# Substitutions in a minibinder against an ArsR family regulator

The target is a DNA-binding transcriptional regulator of the ArsR family, from Rhizobiaceae.

Target sequence: MQALLVDPHAVIQASNLLAVMANQKRLHILDVLRQHETSVGSLAIQVGLSPSALSQHLGKLRGARLVTTRREAQTIFYFCKSPRVRFLLKALYEIYGIEDFPQESSLLEAETVQMDLVALATTRE

Starting binder sequence: SPKVTREELEALDEKYKNIFAPALEYILRKQGASEEEIKESMEVFSEAHEKMVPENIKDMERDYNQ

Here is the predicted structure of the unmutated complex.
């Protein structure tokens, strides 16, 4: 892991990945999807996006290989099994004193975590 | 509710970058990276974010003014 970060190629890849994650909606999407796979319809409701806006974000996350899809009949489910995403989100919780890092959580708990992360952006001023 | 300006979106995007910068540094230090490795990694992160700014602003305009 450490050798990958000091390798110039691995450092560039990791930095591009983090730049994609550094967006309020993409961060929220990743926090939901790391906890459980979620259909596109349910995800749009959970993160408060139109289907079109969600599709654009999901395209970026797929292109960065942060999320994976699984088709079940006419429904597409998204999930995130990236250990780097999980580790980074956990580090954010620890650094900023956000208690409770949910692993399997209700929609209300996931929504609460997203609000705490948004509050961090305002309090760093 | 008034529309969010481009300047406000750019400031918000910068704040999200600055939330991740300490996290990246924290992770690198926990894994034993040298000060030079940390500095190089932070510069690469900043450069990668700069390339994403135009797309991030488009996304946020869509997200906040939908």
């Amino acid at each position: 892991m450490q050798a990958l970060l000091v390798d110039p190629h691995a450092v560039i890849q990791a930095s591009n990945l983090l730049a994609v994650m550094a967006n309020q909606k993409r961060l929220h999407i990743l926090d939901v999807l790391r906890q459980h796979e979620t259909s596109v319809g349910s995800l749009a409701i959970q993160v408060g996006l139109s289907p079109s806006a969600l599709s654009q974000h999901l395209g970026k996350l797929r292109g960065a290989r942060l999320v994976t899809t699984r088709r079940e009949a006419q429904t597409i489910f998204y999930f995130c099994k990236s250990p780097r995403v999980r580790f980074l989100l956990k580090a954010l919780y620890e650094i900023y004193g956000i208690e409770d890092f949910p692993q399997e959580s209700s929609l209300l708990e996931a929504e609460t975590v997203q609000m705490d992360l948004v509050a961090l952006a305002t309090t760093r001023e | 509710s008034p529309k969010v300006t481009r300047e406000e979106l750019e400031a918000l995007d910068e704040k999200y970058k600055n939330i991740f910068a300490p996290a990246l540094e924290y992770i690198l230090r926990k894994q034993g990276a040298s000060e030079e490795e940390i500095k190089e990694s932070m510069e690469v992160f900043s450069e990668a974010h700069e390339k994403m700014v135009p797309e991030n602003i488009k996304d946020m305009e869509r997200d906040y003014n939908q």

All structures and binding effects described here are computed, not measured.

1. What does I27L do in the binder's first helix? Predicted binding is essentially unchanged, and the starting design stays. Isoleucine rests against target Phe87, while leucine also reaches Leu88 and Ala91. Elsewhere, binder Met52 loses target Val20, so the wider local contact comes with no net benefit.

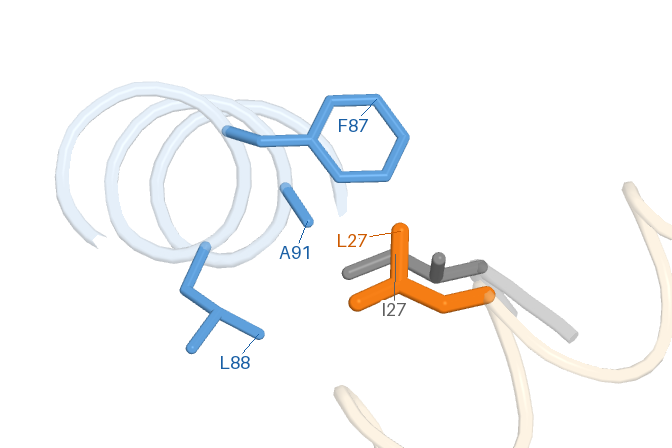
I27L beside target Phe87, Leu88 and Ala91, with the old side chain gray, the new one orange and target residues blue. Only one of the repeated predictions is pictured each time, with dashes for its possible hydrogen bonds; the text goes by what most predictions agree on, which may be fewer bonds.

2. How does E55L, in the second helix, fare? It brings a large predicted gain and becomes the best design so far. Glutamate forms a salt bridge with target Lys60, whereas leucine simply lies against it. Leucine may suit the lysine's hydrocarbon stem, while binder Asp59 still pairs with its charge.

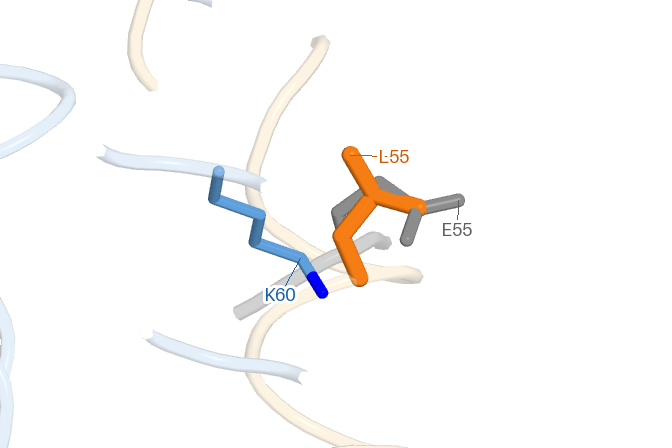
E55L beside target Lys60.

3. What follows from L24T in the first helix? A large predicted loss follows, so the binder keeps Leu24. Both side chains touch target Leu18, but the shorter, polar threonine probably covers it less well and is less suited to a helix. Binder Leu55 also loses contact with target Lys60.

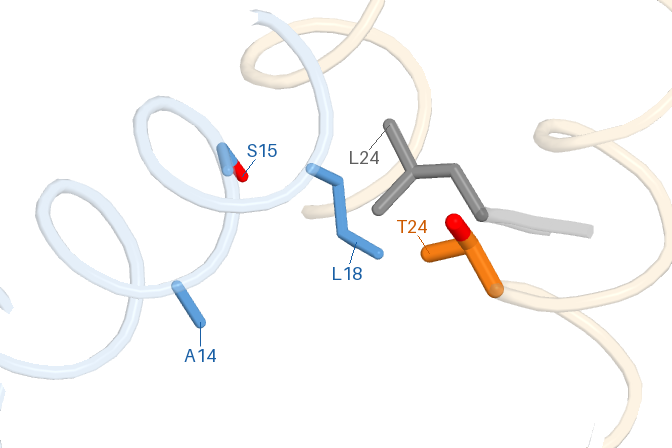
L24T with target Ala14, Ser15 and Leu18.

4. What happens with D59Q in the second helix? The mutant shows a large predicted loss and is dropped. Aspartate forms salt bridges with target Arg26 and Lys60 and sits against His57. With neutral glutamine the binder cannot be placed reliably, which suggests that this basic patch needs a negative partner.

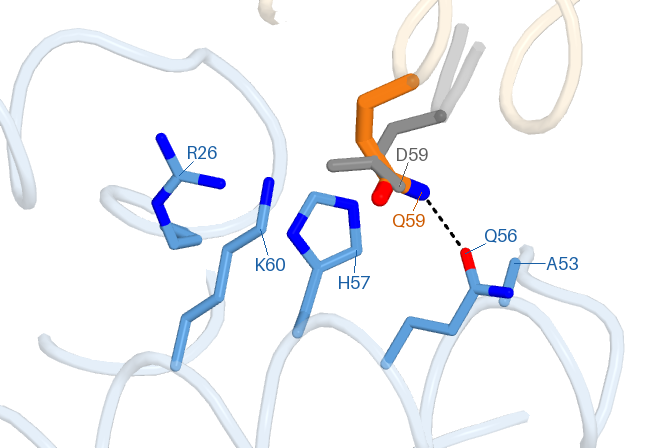
D59Q among target Arg26, Ala53, Gln56, His57 and Lys60.

5. Does D63E, late in the second helix, make a difference? It causes a large predicted loss, and binder Asp63 stays. Glutamate still touches target Leu49 and hydrogen-bonds to His57, but no longer packs against that histidine, and binder Arg62 loses target Ala53. Since the charge is the same, the extra length is the likely cause.

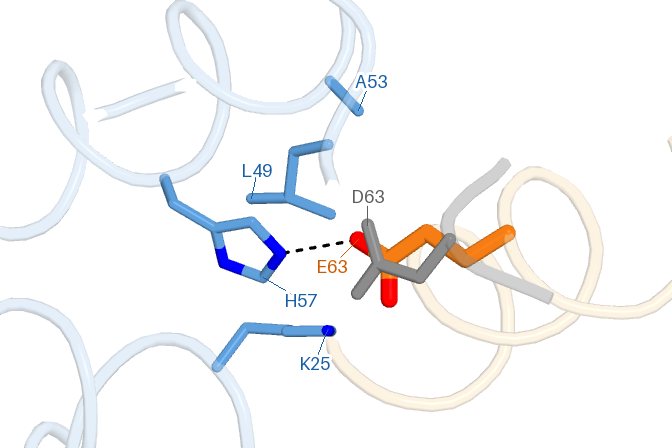
D63E with target Lys25, Leu49, Ala53 and His57.

6. What is the effect of F45L, midway along the second helix? The result is a predicted loss, and the substitution is not kept. Leucine retains the contacts with target Ser15 and Leu18 and adds a backbone hydrogen bond to Ser15. The contacts do not explain the loss, though an aromatic ring may fill this space better.

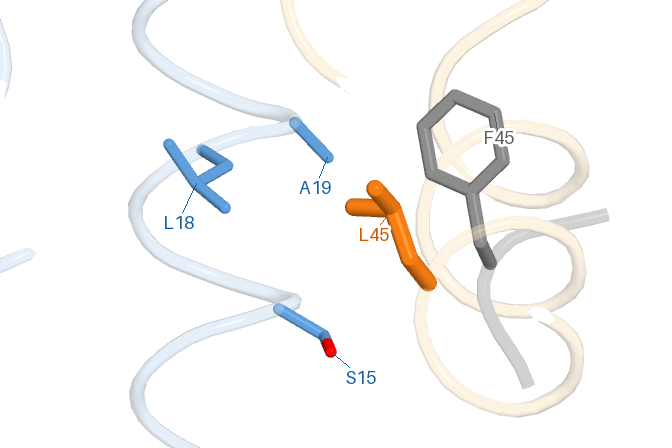
F45L near target Ser15, Leu18 and Ala19.

7. How does A23R, in the first helix, turn out? The predicted loss is large, so alanine remains. It only grazes target Leu92 and Ile95, and the arginine mutant yields no dependable model of the complex. A long, charged side chain is probably hard to accommodate on this hydrophobic surface.

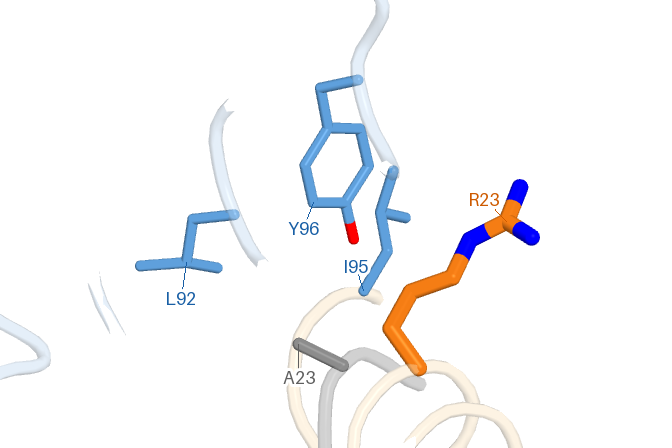
A23R laid onto the earlier design's pose, with target Leu92, Ile95 and Tyr96.

8. What comes of M52D in the second helix? This mutant is set aside with a large predicted loss. Methionine lies against target Ala19, but with aspartate the binder's position becomes uncertain. Trading a flexible, nonpolar side chain for a short, charged one probably removes useful packing.

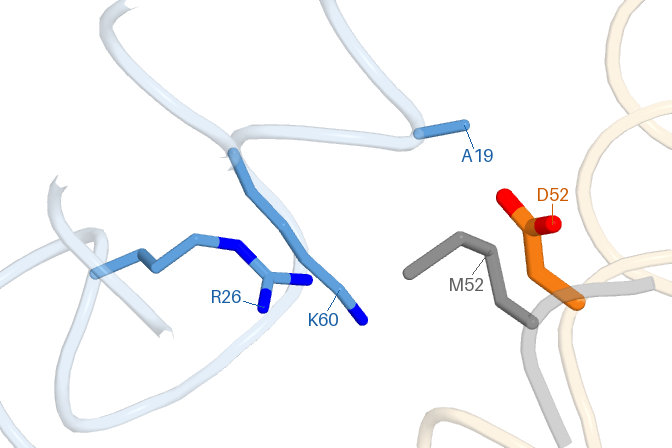
M52D with target Ala19, Arg26 and Lys60.

9. What does L55F do in the second helix? It gives a predicted loss, leaving binder Leu55 in place. Both residues lean on target Lys60, so the contacts offer no clear cause. Leucine may fit along the lysine better than either a rigid ring or the original glutamate.

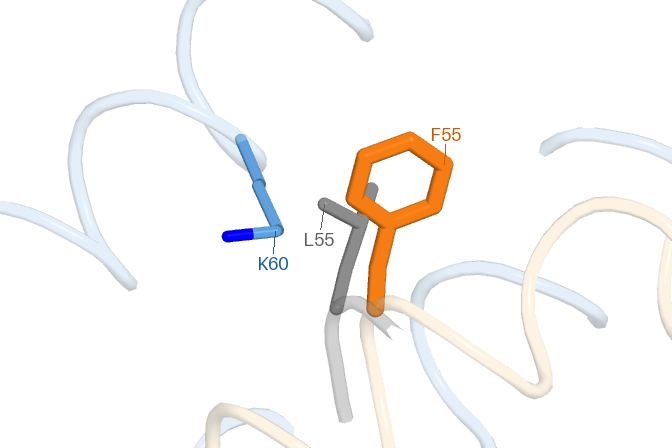
L55F beside target Lys60.

10. How does the binder respond to L24K in its first helix? There is a large predicted loss, and leucine is retained. It normally meets target Leu18, whereas the lysine mutant has no trustworthy bound arrangement. Together with the threonine result, this suggests that the position needs a hydrophobic side chain.

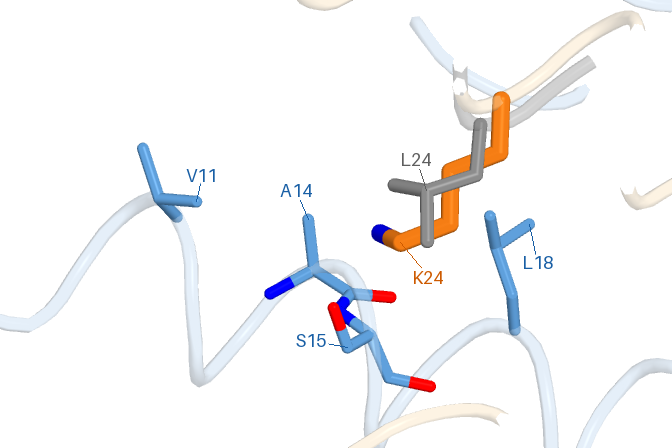
L24K laid onto the earlier design's pose, with target Val11, Ala14, Ser15 and Leu18.

11. What changes with Y16V in the first helix? The substitution produces a large predicted loss and is discarded. Tyrosine spans target Ala22, Asn23 and Gln24, while valine falls short of Gln24. The ring's reach and broad surface probably matter here.

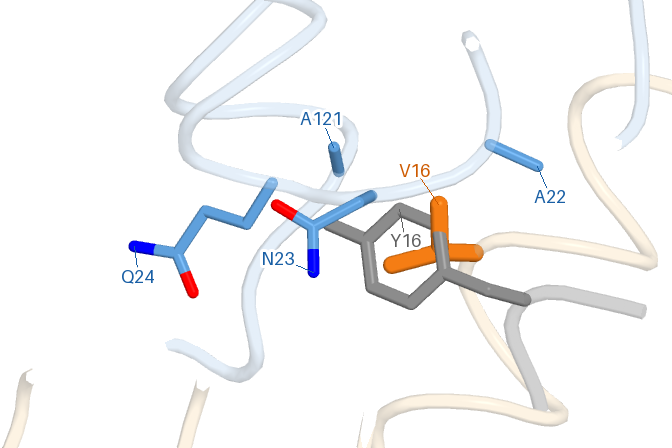
Y16V with target Ala22, Asn23, Gln24 and Ala121.

12. Does S41T, in the second helix, matter? It leads to a large predicted loss, so binder Ser41 stays. Serine just brushes target Val11 and Ser15, while threonine packs against Val11 and makes a backbone hydrogen bond to Ser15. These added contacts leave the loss unexplained, although threonine's branching may crowd the site or strain the helix.

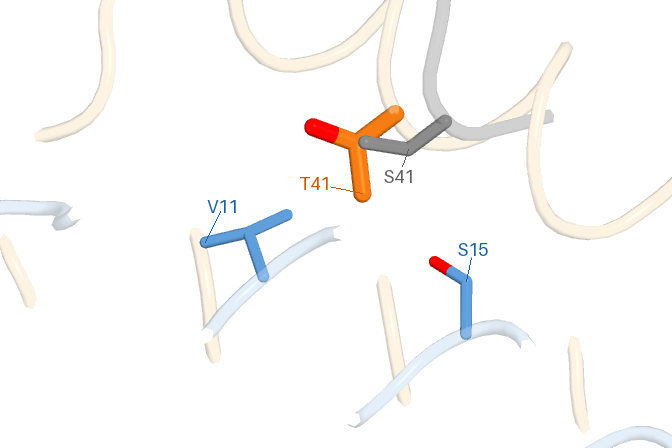
S41T near target Val11 and Ser15.

13. What about E37Q, early in the second helix? A predicted gain makes this mutant, which also carries E55L, the best design so far. Glutamate has no lasting target contact, and glutamine only skims target Leu5. Binder Tyr16 and Ile19 both pick up target Ala121. Removing the charge may help indirectly, but the local contacts do not show how.

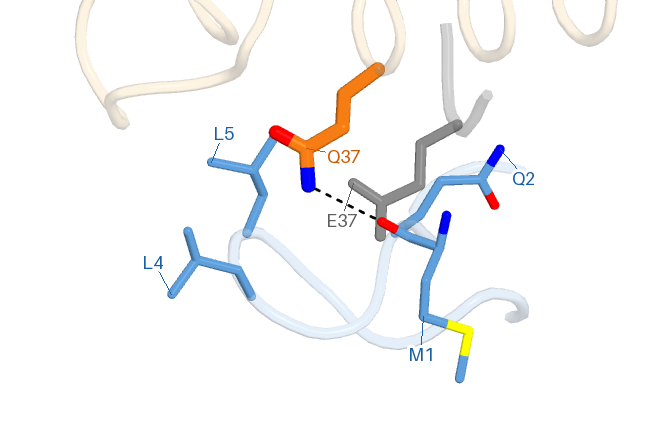
E37Q with target Met1, Gln2, Leu4 and Leu5.

14. Where does A23F, in the first helix, lead? It ends in a predicted loss and is not carried forward. Alanine touches target Leu92, while phenylalanine also reaches Leu18, Leu88, Ala91 and Ile95. However, binder Tyr26 loses its contact with target Ala91 and its hydrogen bond to Glu94. The new ring may win its contacts by displacing this neighbour.

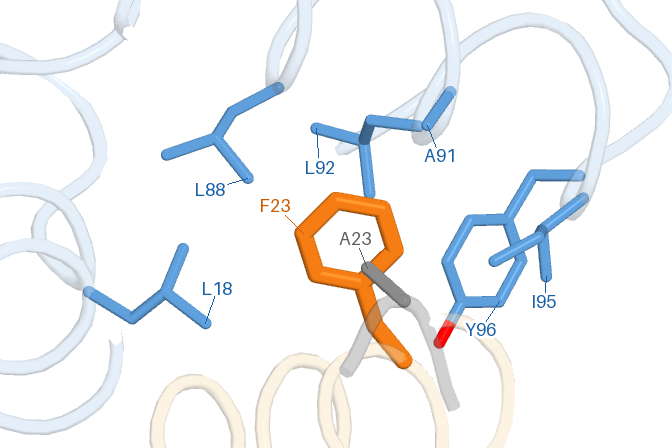
A23F among target Leu18, Leu88, Ala91, Leu92, Ile95 and Tyr96.

15. How does A33L fare in the loop between the helices? It incurs a large predicted loss, and binder Ala33 is kept. Alanine nestles against target Leu5, whereas leucine makes only glancing contact with Leu5 and Val11. Binder Tyr26 again loses target Ala91 and Glu94, so a bulkier loop may disturb how the first helix sits.

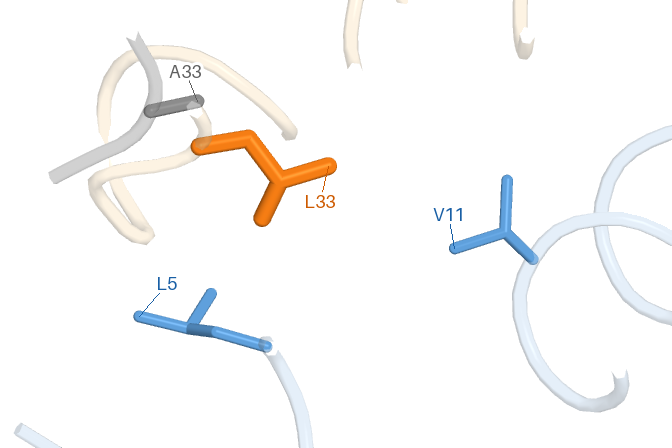
A33L near target Leu5 and Val11.

16. What results from F45Y in the second helix? It yields a predicted gain and joins E55L and E37Q in the best design so far. Tyrosine keeps the packing with target Ser15 and Leu18 and the backbone hydrogen bond to Ser15, but loses Ala19. Binder Pro22 gains target Ile95. No hydrogen bond appears for the new hydroxyl, so the benefit may come from a subtle shift in fit.

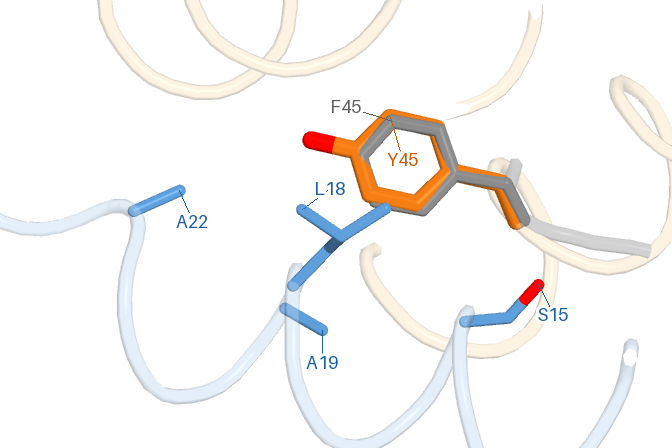
F45Y with target Ser15, Leu18, Ala19 and Ala22.

17. What does M52Y do in the second helix? The outcome is a predicted loss, so methionine stays. Both side chains cover target Ala19 and Val20. Binder Ala48 gains target Asn16 and binder Arg62 gains a hydrogen bond to target His57, while binder Asp63 stops packing against that histidine. These mixed changes give no clear cause, but flexible methionine may fit more easily.

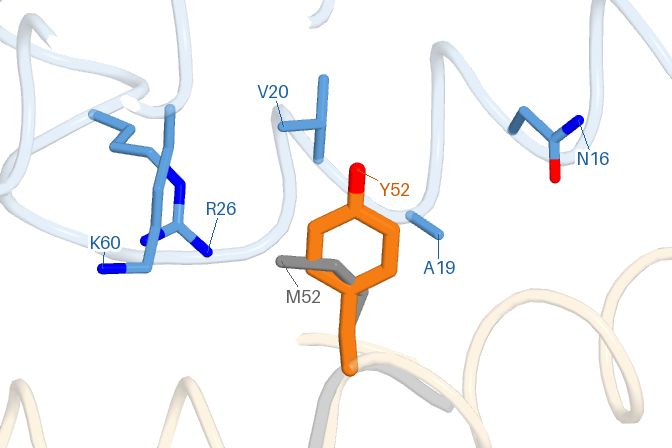
M52Y with target Asn16, Ala19, Val20, Arg26 and Lys60.

The best design overall carries E37Q, F45Y and E55L. It shows a large predicted gain over the start, and its interface is modelled with confidence.

Final binder sequence: SPKVTREELEALDEKYKNIFAPALEYILRKQGASEEQIKESMEVYSEAHEKMVPLNIKDMERDYNQ

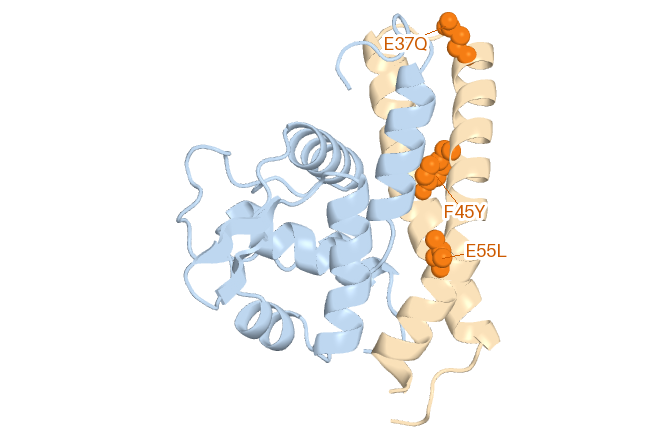
The final complex, with the target pale blue, the binder pale orange and the side chains from E37Q, F45Y and E55L as orange spheres.

Against this target, the predictions favor broad hydrophobic packing next to precisely placed acidic residues. On the binder, they favor aromatic Tyr16 across target Ala22 to Gln24, nonpolar Leu24 near target Leu18, aromatic Tyr45 against target Ser15 and Leu18, and flexible Met52 over target Ala19 and Val20. Binder Ile19, Phe20 and Tyr26 extend the modelled packing, though no mutant tests them directly.

At the target's basic patch, the predictions favor binder Asp59 for target Arg26 and Lys60, the short binder Asp63 for target His57, and aliphatic binder Leu55 along target Lys60. At binder position 37, they prefer neutral glutamine to glutamate.

They also favor keeping binder Ala23, Ala33 and Ser41 small, and avoiding polar residues at binder position 24, aspartate at 52 and loss of charge at 59. Extra contacts alone are a poor guide, since several mutants add them and still show a predicted loss.